The starting design is a 78-residue minibinder that rests two helices against its target, a sequence from the beta subunit of Nocardia DNA-directed RNA polymerase. All structures and binding effects described here are computed, not measured.

Target: MPSIPADTLTSRCEYYRRTCELDAHVQPELQAIIVIANSSLGSITMPAELAARVRLHLQRQGERLGPVISHPRSSRWTFLVRPDIPDDAATFARLFRMQIAVSRTGTQIALPSPVRRHSGFRCWSQAPTGAYRPSGVVVLAAVDACAVPSRRARPVHSA

Starting design: DEEEEEELFEAFKELLSRLIRLKRRARDDDDDDDDDGEDFDFLMRMAINLFASISRKKFPKHYRPVLRREERIFRRLL

Predicted structure:
Amino acid sequence: MPSIPADTLTSRCEYYRRTCELDAHVQPELQAIIVIANSSLGSITMPAELAARVRLHLQRQGERLGPVISHPRSSRWTFLVRPDIPDDAATFARLFRMQIAVSRTGTQIALPSPVRRHSGFRCWSQAPTGAYRPSGVVVLAAVDACAVPSRRARPVHSA
Amino acid sequence: DEEEEEELFEAFKELLSRLIRLKRRARDDDDDDDDDGEDFDFLMRMAINLFASISRKKFPKHYRPVLRREERIFRRLL
């Protein structure tokens, strides 16, 4: 197995900054790596089952996939996106009922860390391949395409 | 438009209740499980989204006392 020389908090953070254009910062007290959501970076977190269908749908539509973080212990995935989602009440109420969260500017987004204990075992289910991030609206359209129209089944509870 | 505002407010109240319960469990559980932290962070993100929308809306007068109470609870969670 090839040695990854210095896969540490610092080296992983530098990789995110230089190669992925993610302005990552180390939080030493938590041994975590975070970015702050801003005008060019946002996130959409949803249950893993839905997320897997969304990824397949995007692939079938010919959309380039962006980075996707898996949260295995909470069974959720986080899509990194360009934050273009309209801020309207009906949208956020609907997203809440589907157990989907969207980051807002100024909030933290945790990235996979080589220090497993404090990262919650976050890992890339789709590794970044550069600076590309899809439109958040495109991801949410895929969510709508993958969700059952109306009330065939509603999530009653989550974790 | 009133239906949307009512949905938003009820969703916000439900989120705050869940956040309070998760915060209590984290405080009482010495066998710390990072899953509770990720659930808390997730729900907190949703609450921030809903609060930003609520803060921009003008609710009918009868919502005002309840909205102020929920806003205080939310700010204590931040």

Binder helix 1 leans on target Phe96 through Ala11, Glu14 and Leu15. In helix 2, Phe42, Met46 and Leu50 cover a largely nonpolar target surface that includes Phe92, Phe96, Ile100 and Ala101. On one flank, binder Glu38 and Asp39 pair with target Arg122 and Arg76; on the other, binder Ser53 and Arg56 engage target Asp87. Each step edits the best design so far, called the parent sequence.

## Step 1: L15Q+S53N

Binder Leu15 lies against target Phe96, and binder Ser53 hydrogen-bonds to target Asp87. With L15Q+S53N installed, the binder is predicted to be far inferior. No reliable pose emerges. A polar amide may suit the aromatic ring poorly, but neither swap is tested alone.

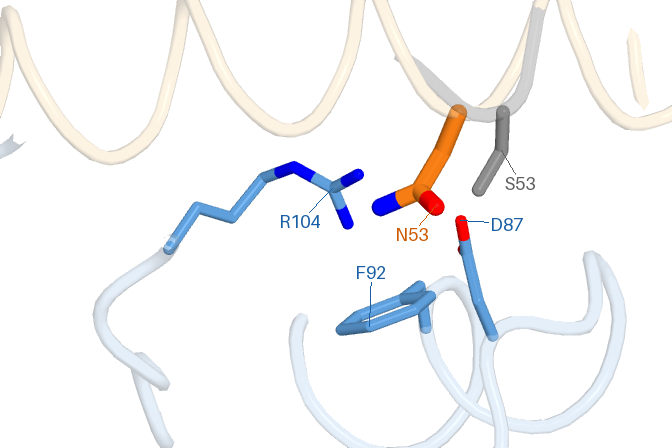
S53N laid onto the parent's pose near target Asp87, Phe92 and Arg104, with the old side chain gray, the new one orange and target residues blue. Only one of the repeated predictions is pictured each time, with dashes for its possible hydrogen bonds; the text follows the consensus of the predictions, so the two can differ.

## Step 2: D34E

Binder Asp34 grazes target Arg117 and Gly120. Should D34E be made, modelled recognition continues essentially unaltered. The longer acid only brushes target Phe121, apparently adding little, and binder Ser53 loses its hydrogen bond. The parent sequence stays.

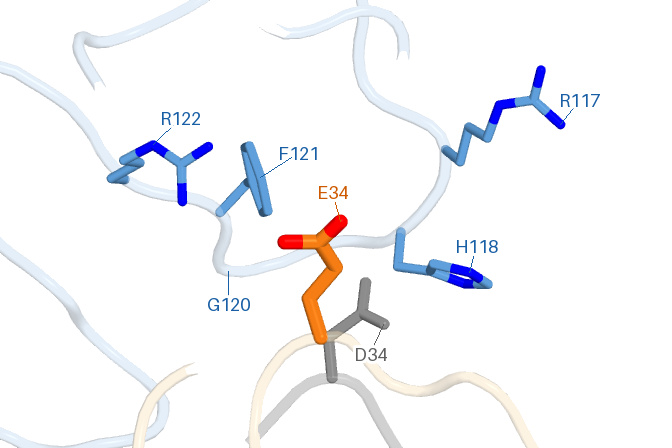
D34E beside target Arg117, Gly120 and Phe121.

## Step 3: S53A

This swap removes the binder hydroxyl that bonds to target Asp87. The S53A variant is predicted to bind better and becomes the parent sequence. Ala53 nestles against target Ala89 and Phe92, suggesting that a small nonpolar group suits this spot, although binder Leu8, Glu14 and Phe42 give up some packing.

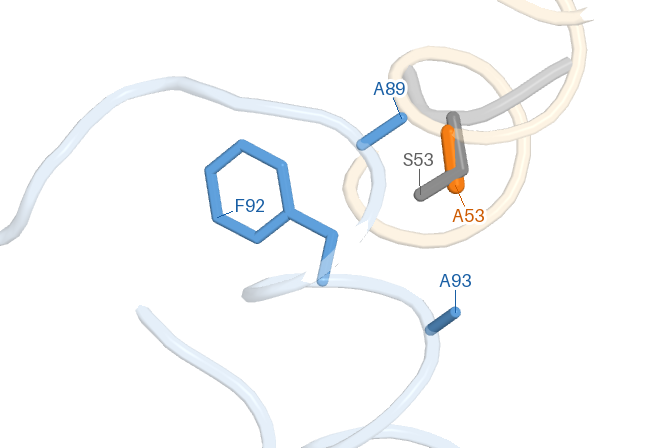
S53A near target Ala89, Phe92 and Ala93, with the old binder laid onto the new pose.

## Step 4: A11P

Binder Ala11 touches target Phe96. With A11P installed, the design is expected to be an inferior binder. Proline keeps that contact, so the cost may lie in the backbone, where it cannot donate a helical hydrogen bond.

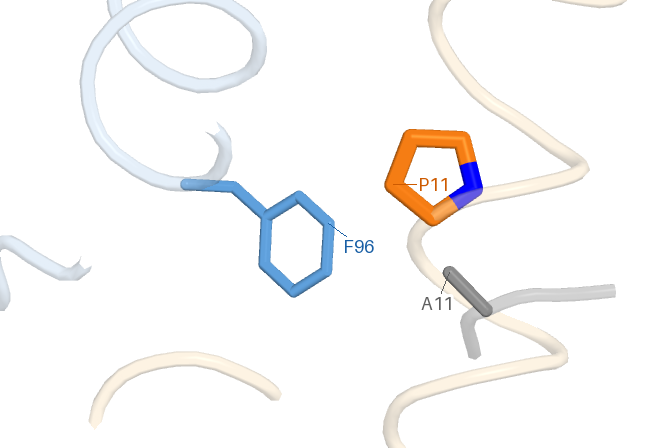
A11P beside target Phe96.

## Step 5: D34V

Binder Asp34 now skims target Phe121. Should D34V be made, predicted recognition stays about the same. Valine finds no lasting partner, and binder Asp33 loses a salt bridge to target Arg73, which seems to matter little. The swap is not kept.

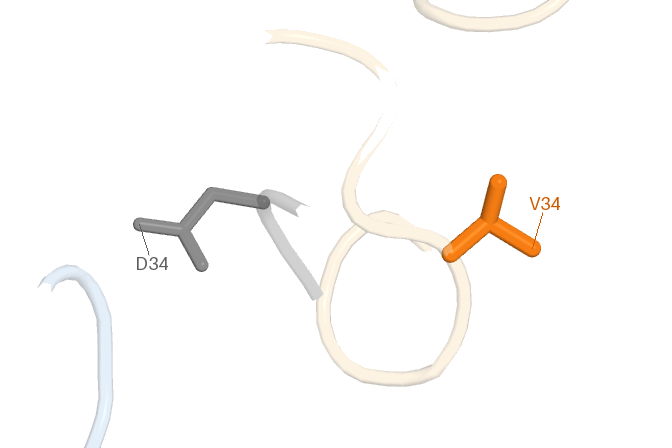
D34V, with the old binder laid onto the new pose and no target residue close enough to draw.

## Step 6: D35Y+L50R

In the parent sequence, binder Asp35 pairs with target Arg73, and binder Leu50 meets target Phe96. The D35Y+L50R variant is computed to bind far worse. It cannot be placed with confidence. Forcing a charge into the aromatic patch is a plausible cause, though the tyrosine may contribute.

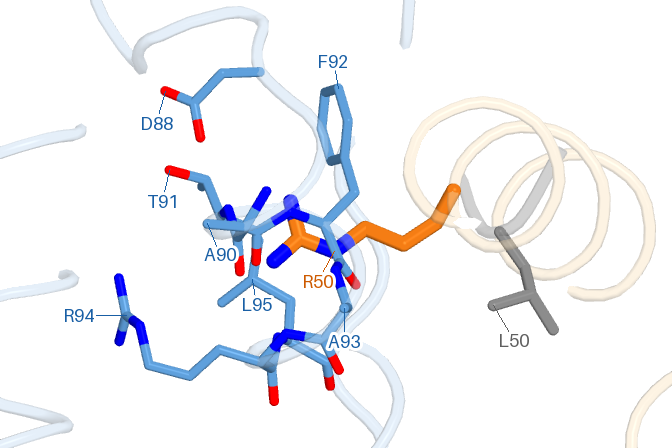
L50R laid onto the parent's pose near target Phe92, Ala93 and Arg94.

## Step 7: D35A

This swap removes the binder carboxylate paired with target Arg73. With D35A installed, the binder is predicted to be roughly equivalent, and the parent sequence stands. Alanine still touches Arg73, while binder Glu4, Phe42 and Leu50 gain packing. The salt bridge appears dispensable.

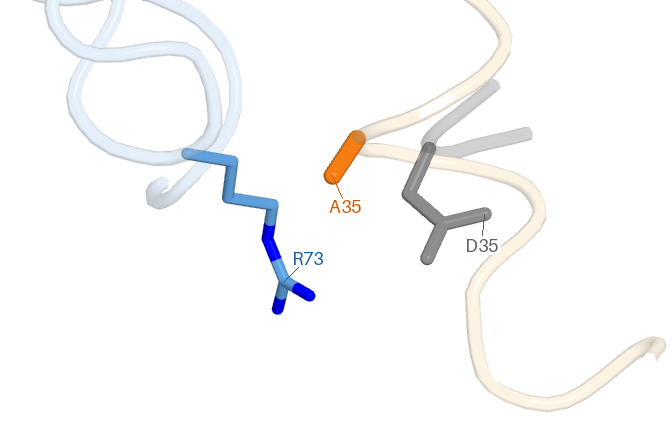
D35A beside target Arg73.

## Step 8: A11G+F42R

Binder Ala11 contacts target Phe96, while binder Phe42 sits among target Thr45, Arg76, Gln99 and Ala101. Should A11G+F42R be made, computed recognition deteriorates sharply. No dependable pose remains. Replacing a broad ring with a positive charge beside target Arg76 is the likelier problem, but the pair does not prove it.

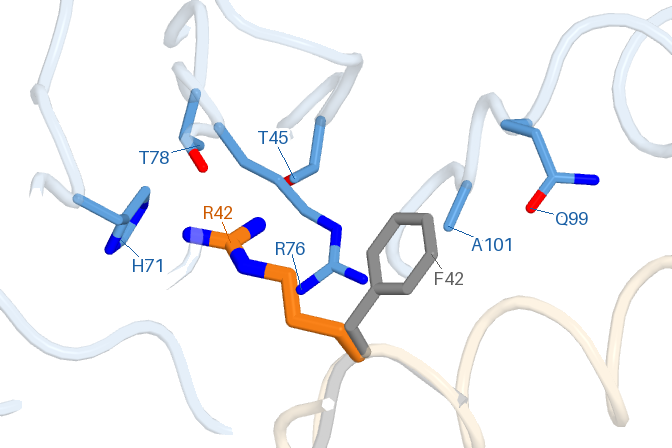
F42R laid onto the parent's pose near target Thr45, Arg76, Gln99 and Ala101.

## Step 9: D33E+A53K

Binder loop residue Asp33 pairs with target Arg73, and binder Ala53 fits against target Ala89 and Phe92. The D33E+A53K variant is predicted to bind far worse. Its placement is uncertain. Lysine may be too long and charged for the alanine's niche, although its effect is not isolated.

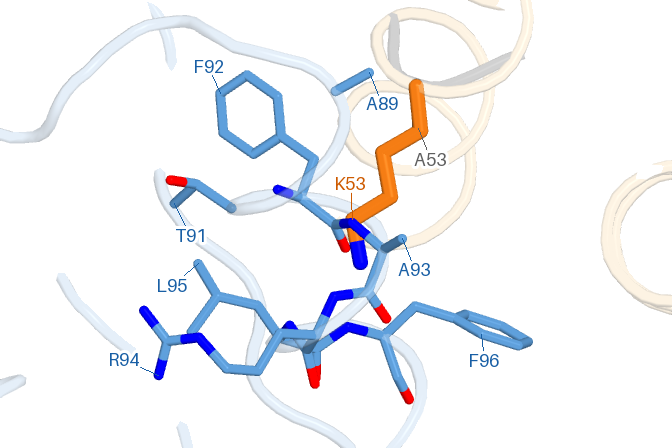
A53K laid onto the parent's pose near target Ala89, Phe92 and Phe96.

## Step 10: G37R+R56Q

Binder Gly37 has no stable target contact; binder Arg56 forms a salt bridge with target Asp87 and touches Ala89. With G37R+R56Q installed, the binder is predicted to be far superior, and both swaps enter the parent sequence.

Arg37 reaches target Leu30. Gln56 hydrogen-bonds to the target backbone at Asp87 and Ala89 and lies along Asp88 and Ala89, while binder Asp34 settles onto target Phe121. An amide can both donate and accept hydrogen bonds, which may suit exposed backbone, and replacing glycine may steady helix 2. The credit cannot be divided.

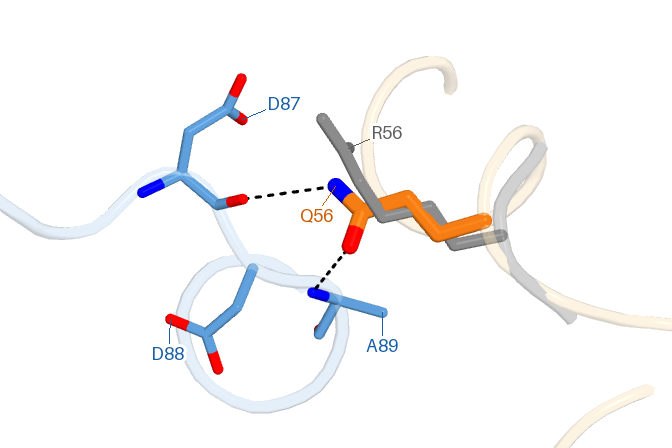
R56Q beside target Asp87, Asp88 and Ala89.

## Step 11: A11N+M46I

Binder Ala11 and Met46 share target Phe96, and the methionine also reaches target Gln99 and Ala101. Should A11N+M46I be made, recognition is expected to deteriorate greatly. Both replacements keep those partners, but binder Asp34, Asp35 and Phe42 lose contacts. Branched isoleucine may shift the fit, or polar asparagine may sit badly against the ring.

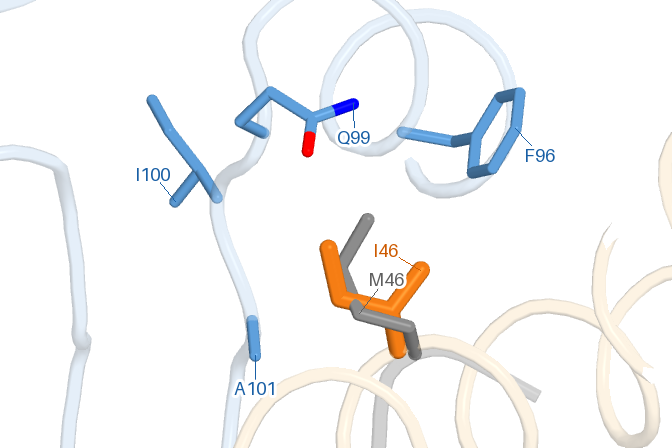
M46I beside target Phe96, Gln99, Ile100 and Ala101.

## Step 12: A11G+D34E

Binder Ala11 touches target Phe96, and binder Asp34 now pairs with target Arg117 and rests on Phe121. The A11G+D34E variant is predicted to bind better and becomes the parent sequence.

Gly11 scarcely reaches Phe96, while Glu34 lies against target His118 and Phe121 and pairs with Arg122. Binder Glu7, Asp35 and Met46 also gain packing. D34E alone is neutral in step 2, so the gain may reflect the glycine, the changed parent sequence, or both.

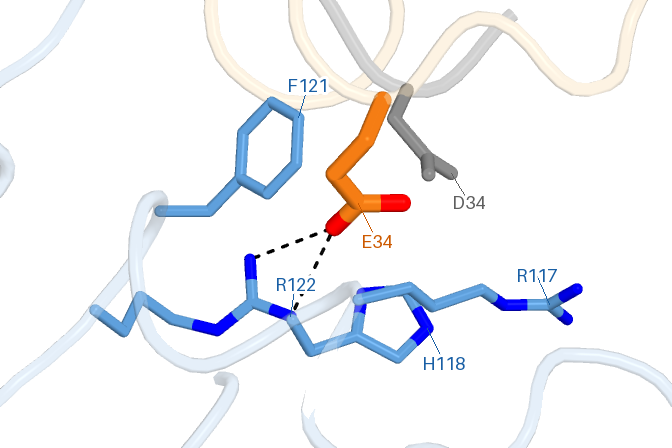
D34E beside target Arg117, His118, Phe121 and Arg122.

## Step 13: E7A+E34A

Binder Glu7 and Glu34 form salt bridges with target Arg97 and Arg122, respectively. With E7A+E34A installed, the modelled binder is inferior. Neither alanine holds a target contact, and binder Glu4 also loses its bridge to Arg97. At least one of the replaced acids probably helps secure the interface.

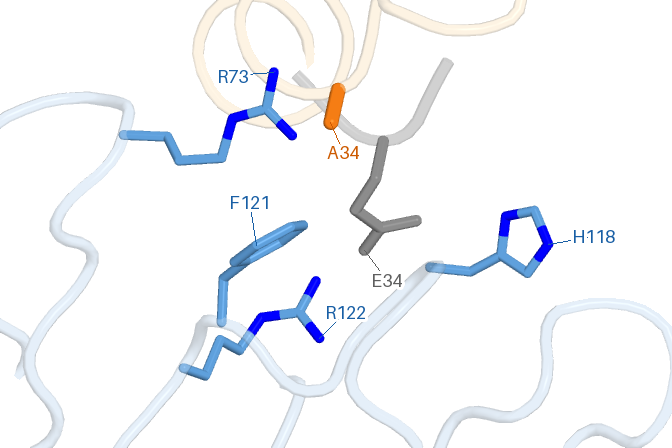
E34A near target Arg73, His118, Phe121 and Arg122.

## Step 14: R45Q

Binder Arg45 hydrogen-bonds to target Thr45 and the Gln108 backbone, and touches Thr107. Should R45Q be made, predicted recognition is about unchanged. Glutamine bonds instead to target Thr107 and the Arg104 backbone, apparently an even trade. The parent sequence keeps arginine.

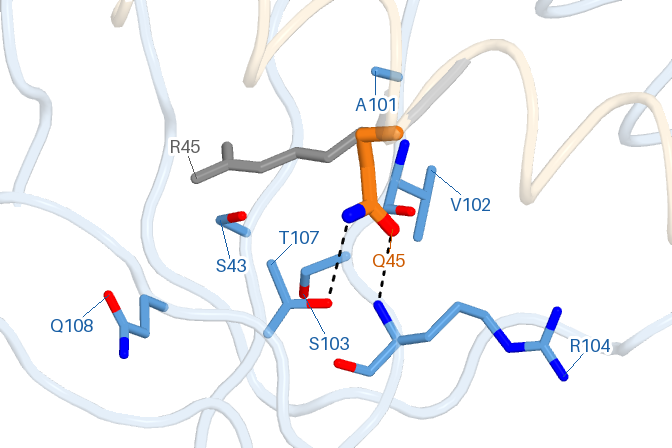
R45Q near target Arg104, Thr107 and Gln108.

## Step 15: E4Y+M46V

Binder Glu4 pairs with target Arg97, and binder Met46 spans target Phe96, Gln99, Ile100 and Ala101. The E4Y+M46V variant is computed to bind far worse. Tyrosine trades the salt bridge for contact with target Ala90 and Ala93, and valine no longer reaches Gln99 or Ile100. As in step 11, branching near the backbone at position 46 may hurt, but a second swap again confounds the result.

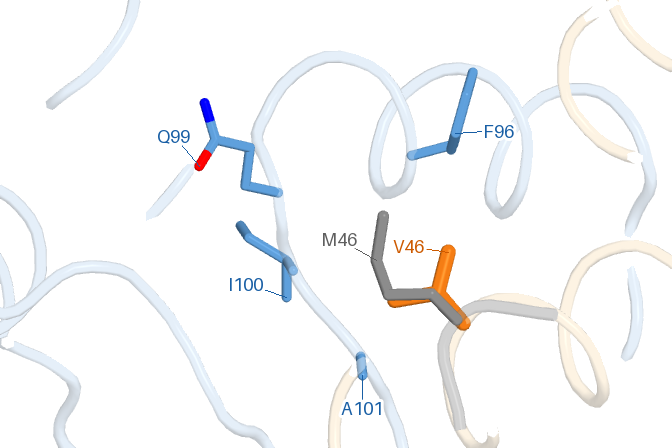
M46V beside target Phe96, Gln99, Ile100 and Ala101.

## Step 16: L8F

Binder Leu8 rests on target Ala93. With L8F installed, the binder is predicted to be inferior. Phenylalanine touches the same residue, and the contacts do not explain the decline.

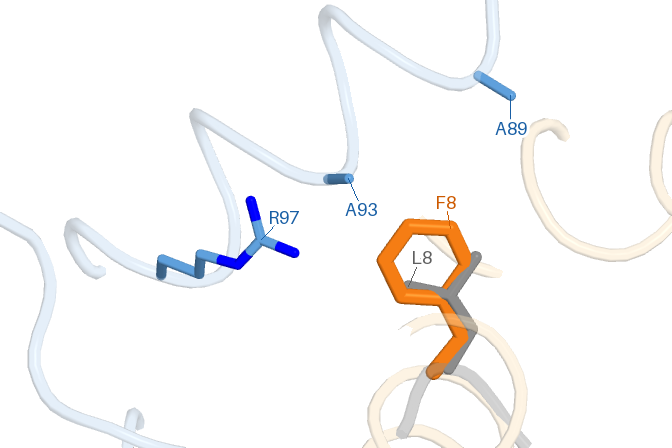
L8F near target Ala89, Ala93 and Arg97.

## The resulting design

The best design is that of step 12, carrying A11G+D34E+G37R+S53A+R56Q. It is predicted to bind far better than the start, with a confidently modelled interface.

Final design: DEEEEEELFEGFKELLSRLIRLKRRARDDDDDDEDDREDFDFLMRMAINLFAAISQKKFPKHYRPVLRREERIFRRLL

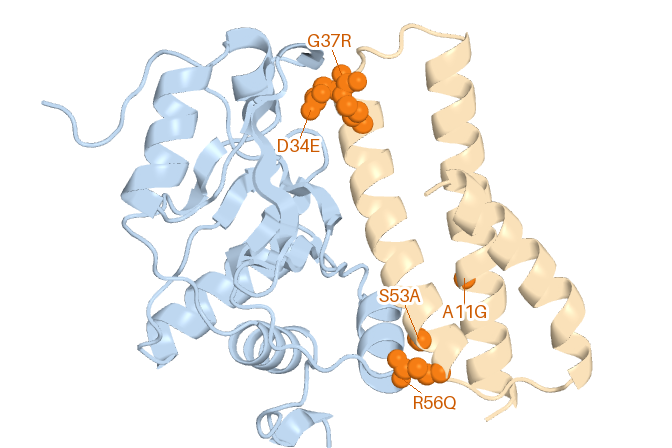
The whole final complex, with the target pale blue, the binder pale orange and side chains that differ from the start as orange spheres.

## What the target favors

The predictions favor a nonpolar core on binder helix 2: aromatic Phe42, flexible Met46, Leu50 and small Ala53, with Leu8 and Leu15 supporting from helix 1. Only S53A brings a gain by itself; most other preferences are inferred from paired swaps.

Around that core, they favor binder acids at 4, 7, 34, 38 and 39 facing target Arg97, Arg122 and Arg76, though 38 and 39 are untested. Binder Gln56, bonded to the target backbone, is favored together with Arg37, as is Gly11 together with Glu34. Binder position 35 tolerates alanine, and 45 tolerates glutamine.

The predictions argue against proline at binder position 11 and phenylalanine at 8. Less directly, they warn against a polar residue at 15, valine or isoleucine at 46, and long, positively charged side chains at 42, 50 or 53.